Scientist: The binder covers a mostly helical patch of a stress-response A/B barrel domain-containing protein from Actinomycetes, where nonpolar side chains lie between charged ones.

The target sequence is MIRHIAVIKLKPGCTPEQEQTFIDMVEDLVHHVDEIVSMSVGRSIGLDGSPTGAVALAADFANLADLNTYLTHPRHLAVSAYVAEIKETAMGADFEIERLEQA

The starting design, an 87-residue minibinder, is SEEELYEVLEEIKEELEDEVEELMEEARENGMSDAELFRKIGEEVRDYLRENKGDEIADEFASMAKPAINLFVADLLELVKERLENQ

Predicted complex (target, then binder):
Amino acid sequence: MIRHIAVIKLKPGCTPEQEQTFIDMVEDLVHHVDEIVSMSVGRSIGLDGSPTGAVALAADFANLADLNTYLTHPRHLAVSAYVAEIKETAMGADFEIERLEQA
Amino acid sequence: SEEELYEVLEEIKEELEDEVEELMEEARENGMSDAELFRKIGEEVRDYLRENKGDEIADEFASMAKPAINLFVADLLELVKERLENQ
Repeated sequence: MIRHIAVIKLKPGCTPEQEQTFIDMVEDLVHHVDEIVSMSVGRSIGLDGSPTGAVALAADFANLADLNTYLTHPRHLAVSAYVAEIKETAMGADFEIERLEQA
Repeated sequence: SEEELYEVLEEIKEELEDEVEELMEEARENGMSDAELFRKIGEEVRDYLRENKGDEIADEFASMAKPAINLFVADLLELVKERLENQ
């Protein structure tokens, strides 16, 4: 299982509508990309020094090939093209996990 | 009307496949960003609409919100990728 995470710091001039549009586009990916095992996206709440004005996402994939299919999927490219206009910076990581259950 | 625009956009999808494939190839060969590729395909759609459907429809497409344009461009890319896989 591969976990893909990203934190996207938005430009100071980004409107709430632009931010929500980005979140909505990311959420919609689960309806078009079968390789997504799970997806979570939301606004950073700024706890304990974490950035505010950022959107964070986490997505899980069965393997690296499925992650690569997601990254090159036209719907993901549409999101990438849009976010390029509103982001200031972004950081992410991809790592192997064993899926952890909450009680 | 917005309904008329979307009906026309569905009608022309297959008519644009060759042009979209050429832009995808150019993007790969030149290291084009996703944003630049989407912009170029959106311009191709606008130009095609103007030449084949008229100025009013082309202007209406050009006035669409960027996310909506990008989703239509994504639909075109999916059609081309499907065609290439089924050659």

Colleague: Its second and fourth helices meet the target, mainly from Thr72 to Glu85 and also at Thr21 and Met25. All structures and effects on binding here are computed, and none is measured.

Scientist: What happens on changing the binder's tyrosine 6 to glutamate and lysine 66 to serine?

Colleague: Predicted affinity rises, and both substitutions are kept. On the fourth helix, Ser66 hydrogen-bonds to the target's Glu85, replacing the lysine's salt bridge, and the binder's Leu71 gains contact with target Met25. Position 6 is off the interface, but neither substitution can be credited separately.

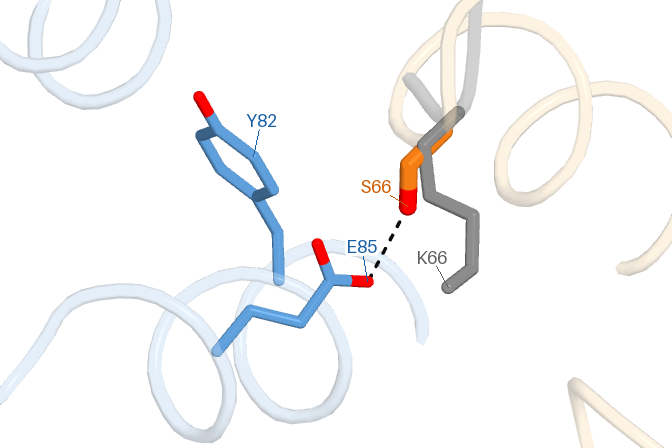
Lysine 66 to serine, old side chain gray and new orange, with target Tyr82 and Glu85 in blue. Dashes in these pictures mark polar contacts in a single prediction; the text follows the consensus of the predictions, so the two can differ.

Scientist: And aspartate 34 to alanine, on the second helix?

Colleague: This raises predicted affinity and carries forward. Asp34 only grazes the target's Leu77, Ser80 and Ala81, whereas alanine settles against Leu77. A small nonpolar group probably suits that leucine better than a charge does. The gain comes even though binder Pro67 leaves target Met25 and binder Lys81 leaves target Thr72 and Pro74.

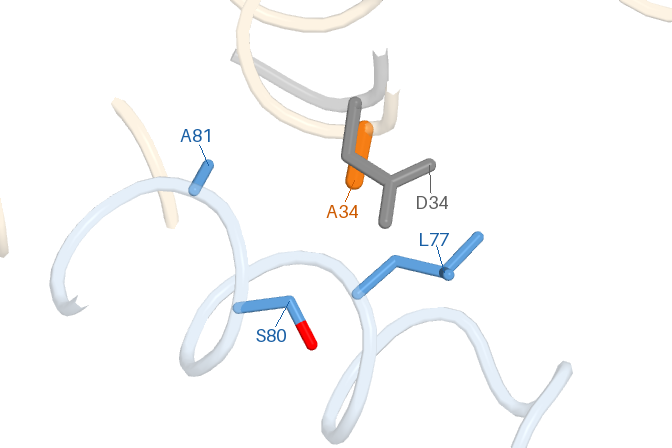
Aspartate 34 to alanine, with target Leu77, Ser80 and Ala81.

Scientist: What about serine 66 to glycine with proline 67 to threonine?

Colleague: Predicted affinity falls sharply, and the variant cannot be placed reliably on the target. Beforehand, Ser66 bonds to the target's Glu85 and Pro67 rests against its Thr21 and Tyr82. The pair may loosen this stretch of backbone, but the new contacts are unknown.

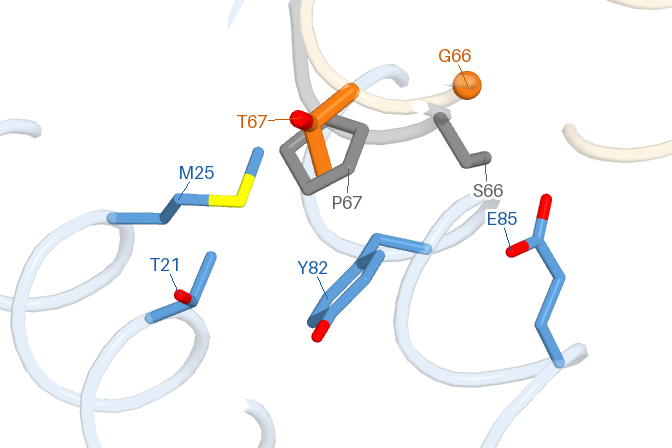
Serine 66 to glycine and proline 67 to threonine, with target Thr21, Met25, Tyr82 and Glu85.

Scientist: Suppose we change only serine 66 to arginine?

Colleague: Predicted affinity falls. Arginine trades the serine's hydrogen bond for a salt bridge with the target's Glu85, much like the original lysine. Perhaps an exposed charge pair doesn't repay the cost of pinning down a long, flexible side chain.

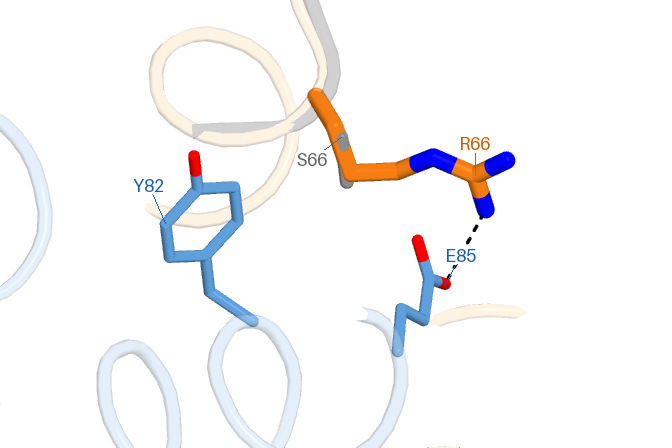
Serine 66 to arginine, with target Tyr82 and Glu85.

Scientist: How about glutamate 22 to alanine, phenylalanine 38 to asparagine and asparagine 70 to histidine?

Colleague: There is a large fall in predicted affinity. On the second helix, Phe38 covers the target's Leu77, Ala78 and Ala81, while asparagine reaches only Ala81. On the fourth, Asn70 touches target Ala78 and hydrogen-bonds to its backbone; histidine instead lies against Ala78, Ala81 and Tyr82 and bonds to Glu85. Position 22 is off the interface. This variant can't separate their effects.

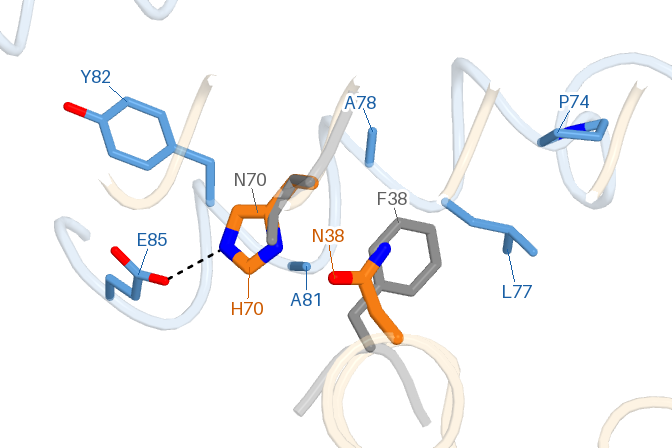
Phenylalanine 38 to asparagine and asparagine 70 to histidine, with target Leu77, Ala78, Ala81, Tyr82 and Glu85.

Scientist: Then phenylalanine 38 to asparagine alone?

Colleague: Predicted affinity falls steeply, so this substitution is damaging by itself. Contact with the target's Leu77 and Ala78 disappears, leaving Ala81. A short polar amide is probably a poor cover for this nonpolar surface.

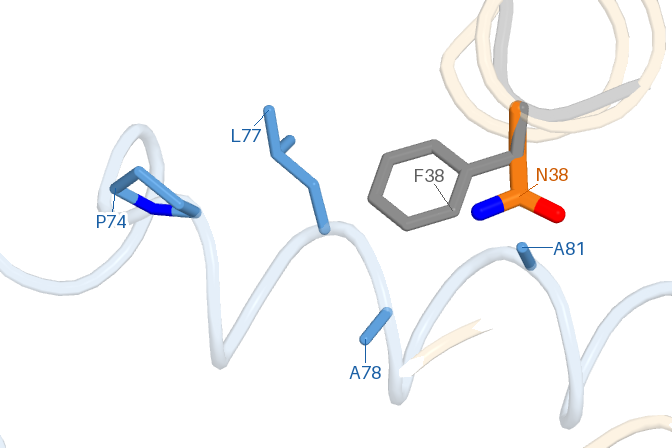
Phenylalanine 38 to asparagine, with target Leu77, Ala78 and Ala81.

Scientist: What of alanine 35 to isoleucine with phenylalanine 38 to leucine?

Colleague: The pair lowers predicted affinity. Ile35 meets the target's Ala81, which alanine only brushes, but Leu38 keeps just Leu77, giving up Ala78 and Ala81. Being nonpolar may not suffice at position 38 without the ring's breadth, though the isoleucine could share the blame.

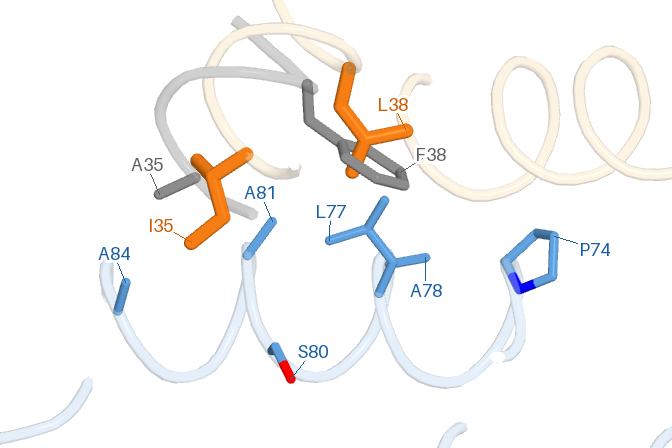
Alanine 35 to isoleucine and phenylalanine 38 to leucine, with target Leu77, Ala78, Ala81 and Ala84.

Scientist: And phenylalanine 38 to valine with aspartate 75 to asparagine?

Colleague: Predicted affinity falls a long way. Valine retains the target's Leu77 and Ala81 but misses Ala78. Position 75 only skims the target's Arg75 with either side chain, although removing a negative charge near that arginine could add to the loss.

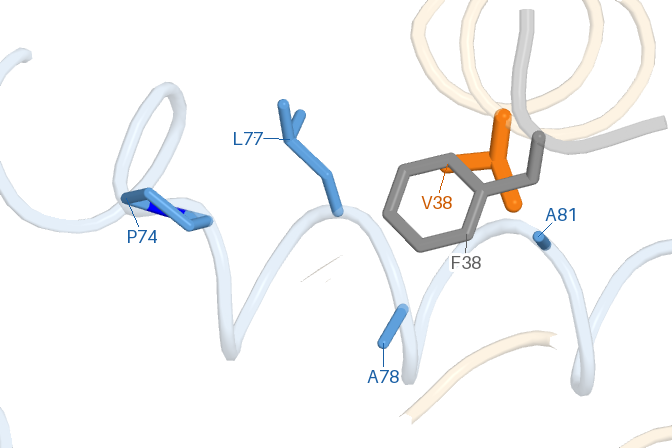
Phenylalanine 38 to valine, with target Leu77, Ala78 and Ala81.

Scientist: How does the binder fare with glutamate 14 to proline, methionine 24 to tyrosine and asparagine 70 to histidine?

Colleague: Predicted affinity rises, making this variant the best design so far. His70 gives up the asparagine's backbone bond to target Ala78, but spans Ala78, Ala81 and Tyr82 and hydrogen-bonds to Glu85. A flat ring with polar nitrogens suits such a mixed surface. The binder's Lys81 also regains target Thr72 and Pro74. Positions 14 and 24, on the first helix, make no lasting contact, so histidine is the likeliest cause, though it isn't isolated.

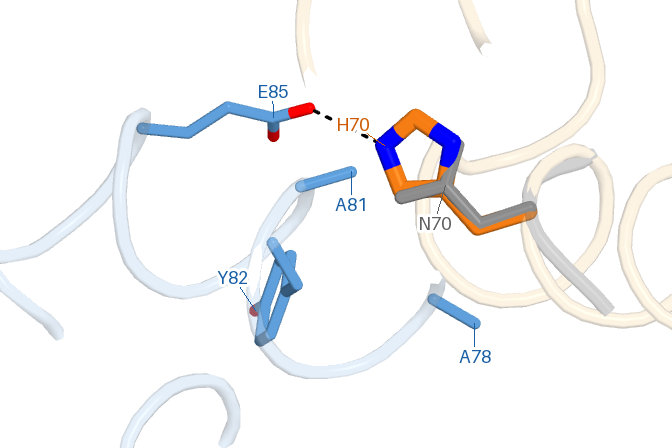
Asparagine 70 to histidine, with target Ala78, Ala81, Tyr82 and Glu85.

Scientist: From there, what about phenylalanine 38 to asparagine, glutamate 60 to alanine and lysine 81 to leucine?

Colleague: Predicted affinity falls heavily. Asn38 again loses the target's Leu77 and Ala78. Leu81 still touches target Pro74 but cannot make the lysine's hydrogen bond to the backbone of Thr72. Position 60 is off the interface. Losing the phenylalanine could explain the result, so the lysine's value remains uncertain.

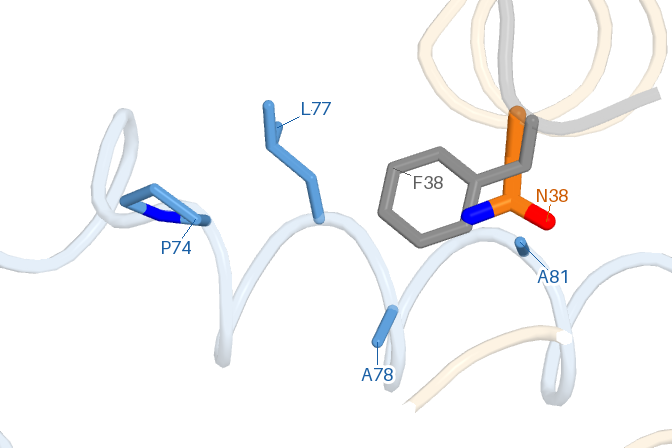
Phenylalanine 38 to asparagine, with target Leu77, Ala78 and Ala81.

Scientist: What does glutamate 22 to arginine do?

Colleague: Predicted affinity holds about level, and the substitution isn't kept. Neither side chain engages the target from this spot on the first helix, which probably explains why reversing the charge matters little.

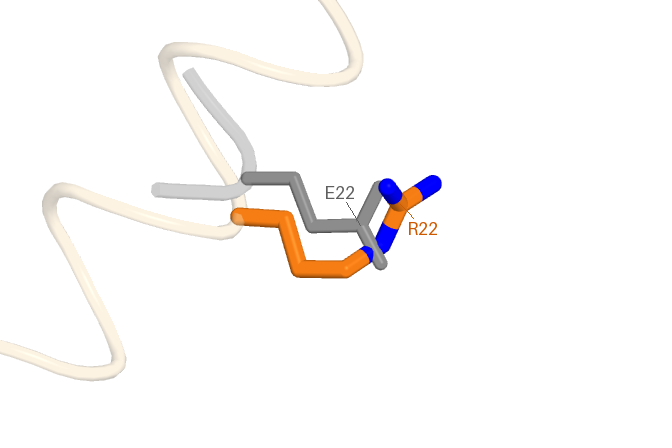
Glutamate 22 to arginine, with no target residue near enough to draw.

Scientist: And glutamate 25 to glutamine with proline 67 to glycine?

Colleague: With those, predicted affinity falls. Position 25 stays clear of the target. Where proline's ring sits against target Thr21 and Tyr82, glycine only grazes those residues and Met25. Lost packing and a more flexible backbone are plausible causes.

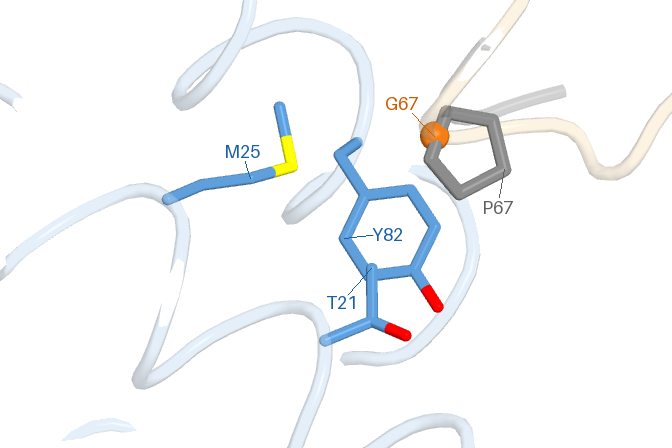
Proline 67 to glycine, with target Thr21, Met25 and Tyr82.

Scientist: What if we combine phenylalanine 38 to asparagine with phenylalanine 72 to tyrosine?

Colleague: Predicted affinity falls, though less than in the other Asn38 variants. The asparagine again reaches only the target's Ala81. Binder position 72 has no persistent target contact with either ring, so the contacts don't explain the milder loss.

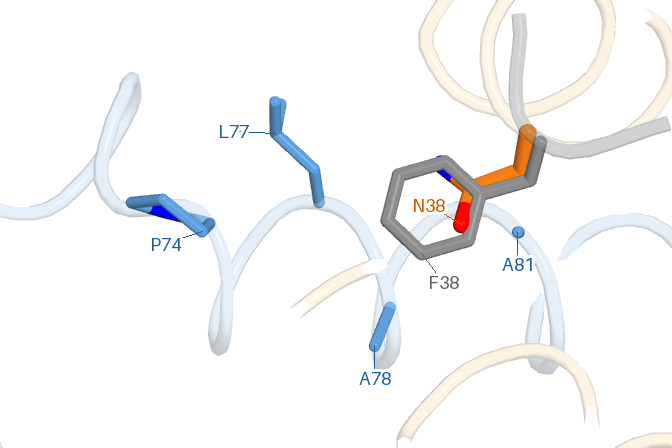
Phenylalanine 38 to asparagine, with target Leu77, Ala78 and Ala81.

Scientist: How about serine 66 to leucine with proline 67 to serine?

Colleague: A steep fall in predicted affinity follows. Leu66 leans on the target's Tyr82 but cannot hydrogen-bond to Glu85, and the binder's His70 loses its bond to that glutamate too. Ser67 keeps target Tyr82 while trading Thr21 for Met25. Leaving the glutamate without these partners may be costly, as may removing the proline.

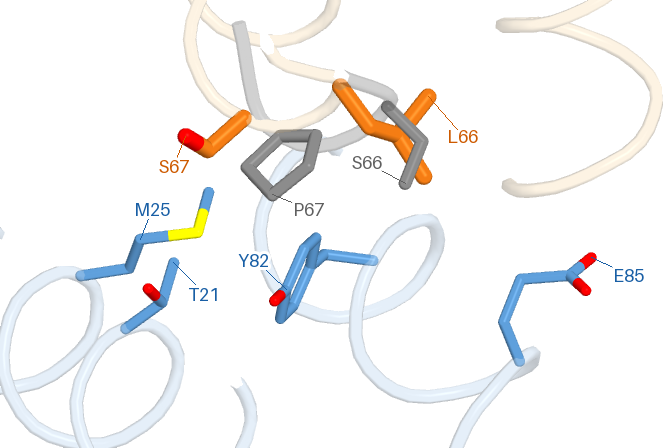
Serine 66 to leucine and proline 67 to serine, with target Thr21, Met25, Tyr82 and Glu85.

Scientist: And proline 67 to methionine, histidine 70 to phenylalanine and leucine 71 to methionine?

Colleague: This variant has far lower predicted affinity. Both methionines reach the target's Met25, and Met71 keeps the leucine's contact with Arg75, but Met67 leaves Tyr82. Phe70 retains target Ala81 and Tyr82 while losing Ala78 and the bond to Glu85, and the binder's Ser66 loses its Glu85 bond as well. New nonpolar contacts apparently don't make up for these losses.

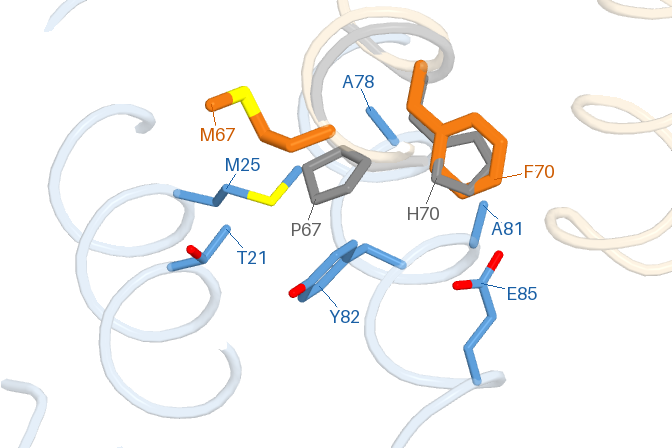
Proline 67 to methionine and histidine 70 to phenylalanine, with target Thr21, Met25, Ala78, Ala81, Tyr82 and Glu85.

Scientist: What about phenylalanine 38 to leucine, leucine 71 to glutamate and aspartate 75 to tyrosine?

Colleague: Predicted affinity falls drastically, and no trustworthy bound arrangement emerges. The substitutions remove the ring covering the target's Leu77, Ala78 and Ala81, the leucine against its Arg75, and an aspartate near that arginine. Without dependable new contacts, the loss can't be apportioned.

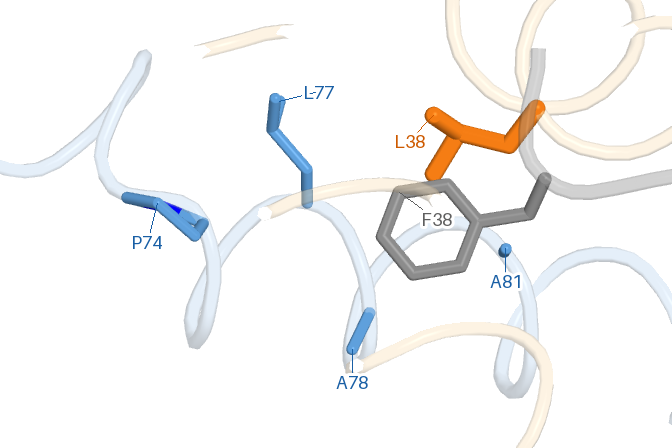
Phenylalanine 38 to leucine, with target Leu77, Ala78 and Ala81.

Scientist: Which design is best overall?

Colleague: The one carrying Glu6, Pro14, Tyr24, Ala34, Ser66 and His70. Its predicted affinity is far above the starting design's, and its interface is modelled with confidence.

Its sequence is SEEELEEVLEEIKPELEDEVEELYEEARENGMSAAELFRKIGEEVRDYLRENKGDEIADEFASMASPAIHLFVADLLELVKERLENQ

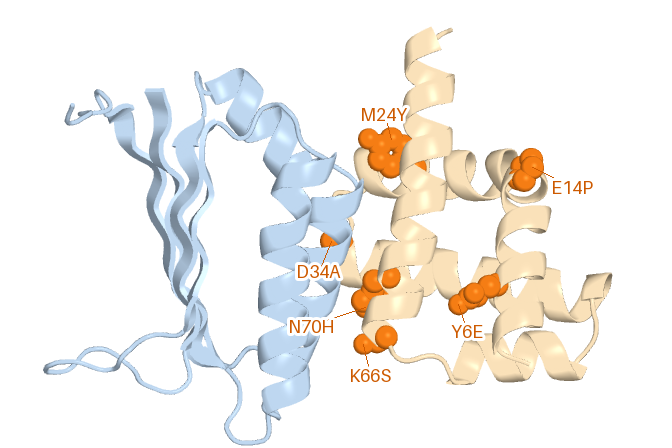
The final complex, target pale blue and binder pale orange, with side chains that differ from the start as orange spheres.

Scientist: So what does this target want from a binder?

Colleague: The predictions favor a broad nonpolar ring at binder position 38, over the target's Leu77, Ala78 and Ala81, and a small uncharged residue at 34 beside Leu77. They favor Ser66 and His70 as hydrogen-bond partners for target Glu85, and Pro67 against target Thr21 and Tyr82, though the evidence for these comes largely from combined substitutions. The binder's Leu71, Ala74, Leu77, Glu78 and Lys81 complete the interface around target Pro74 and Arg75, with Glu78 forming a salt bridge to the arginine, but none is varied alone. The predictions argue against a smaller or polar side chain at 38, arginine at 66, replacing Pro67, and trading the hydrogen bonds to Glu85 for nonpolar bulk.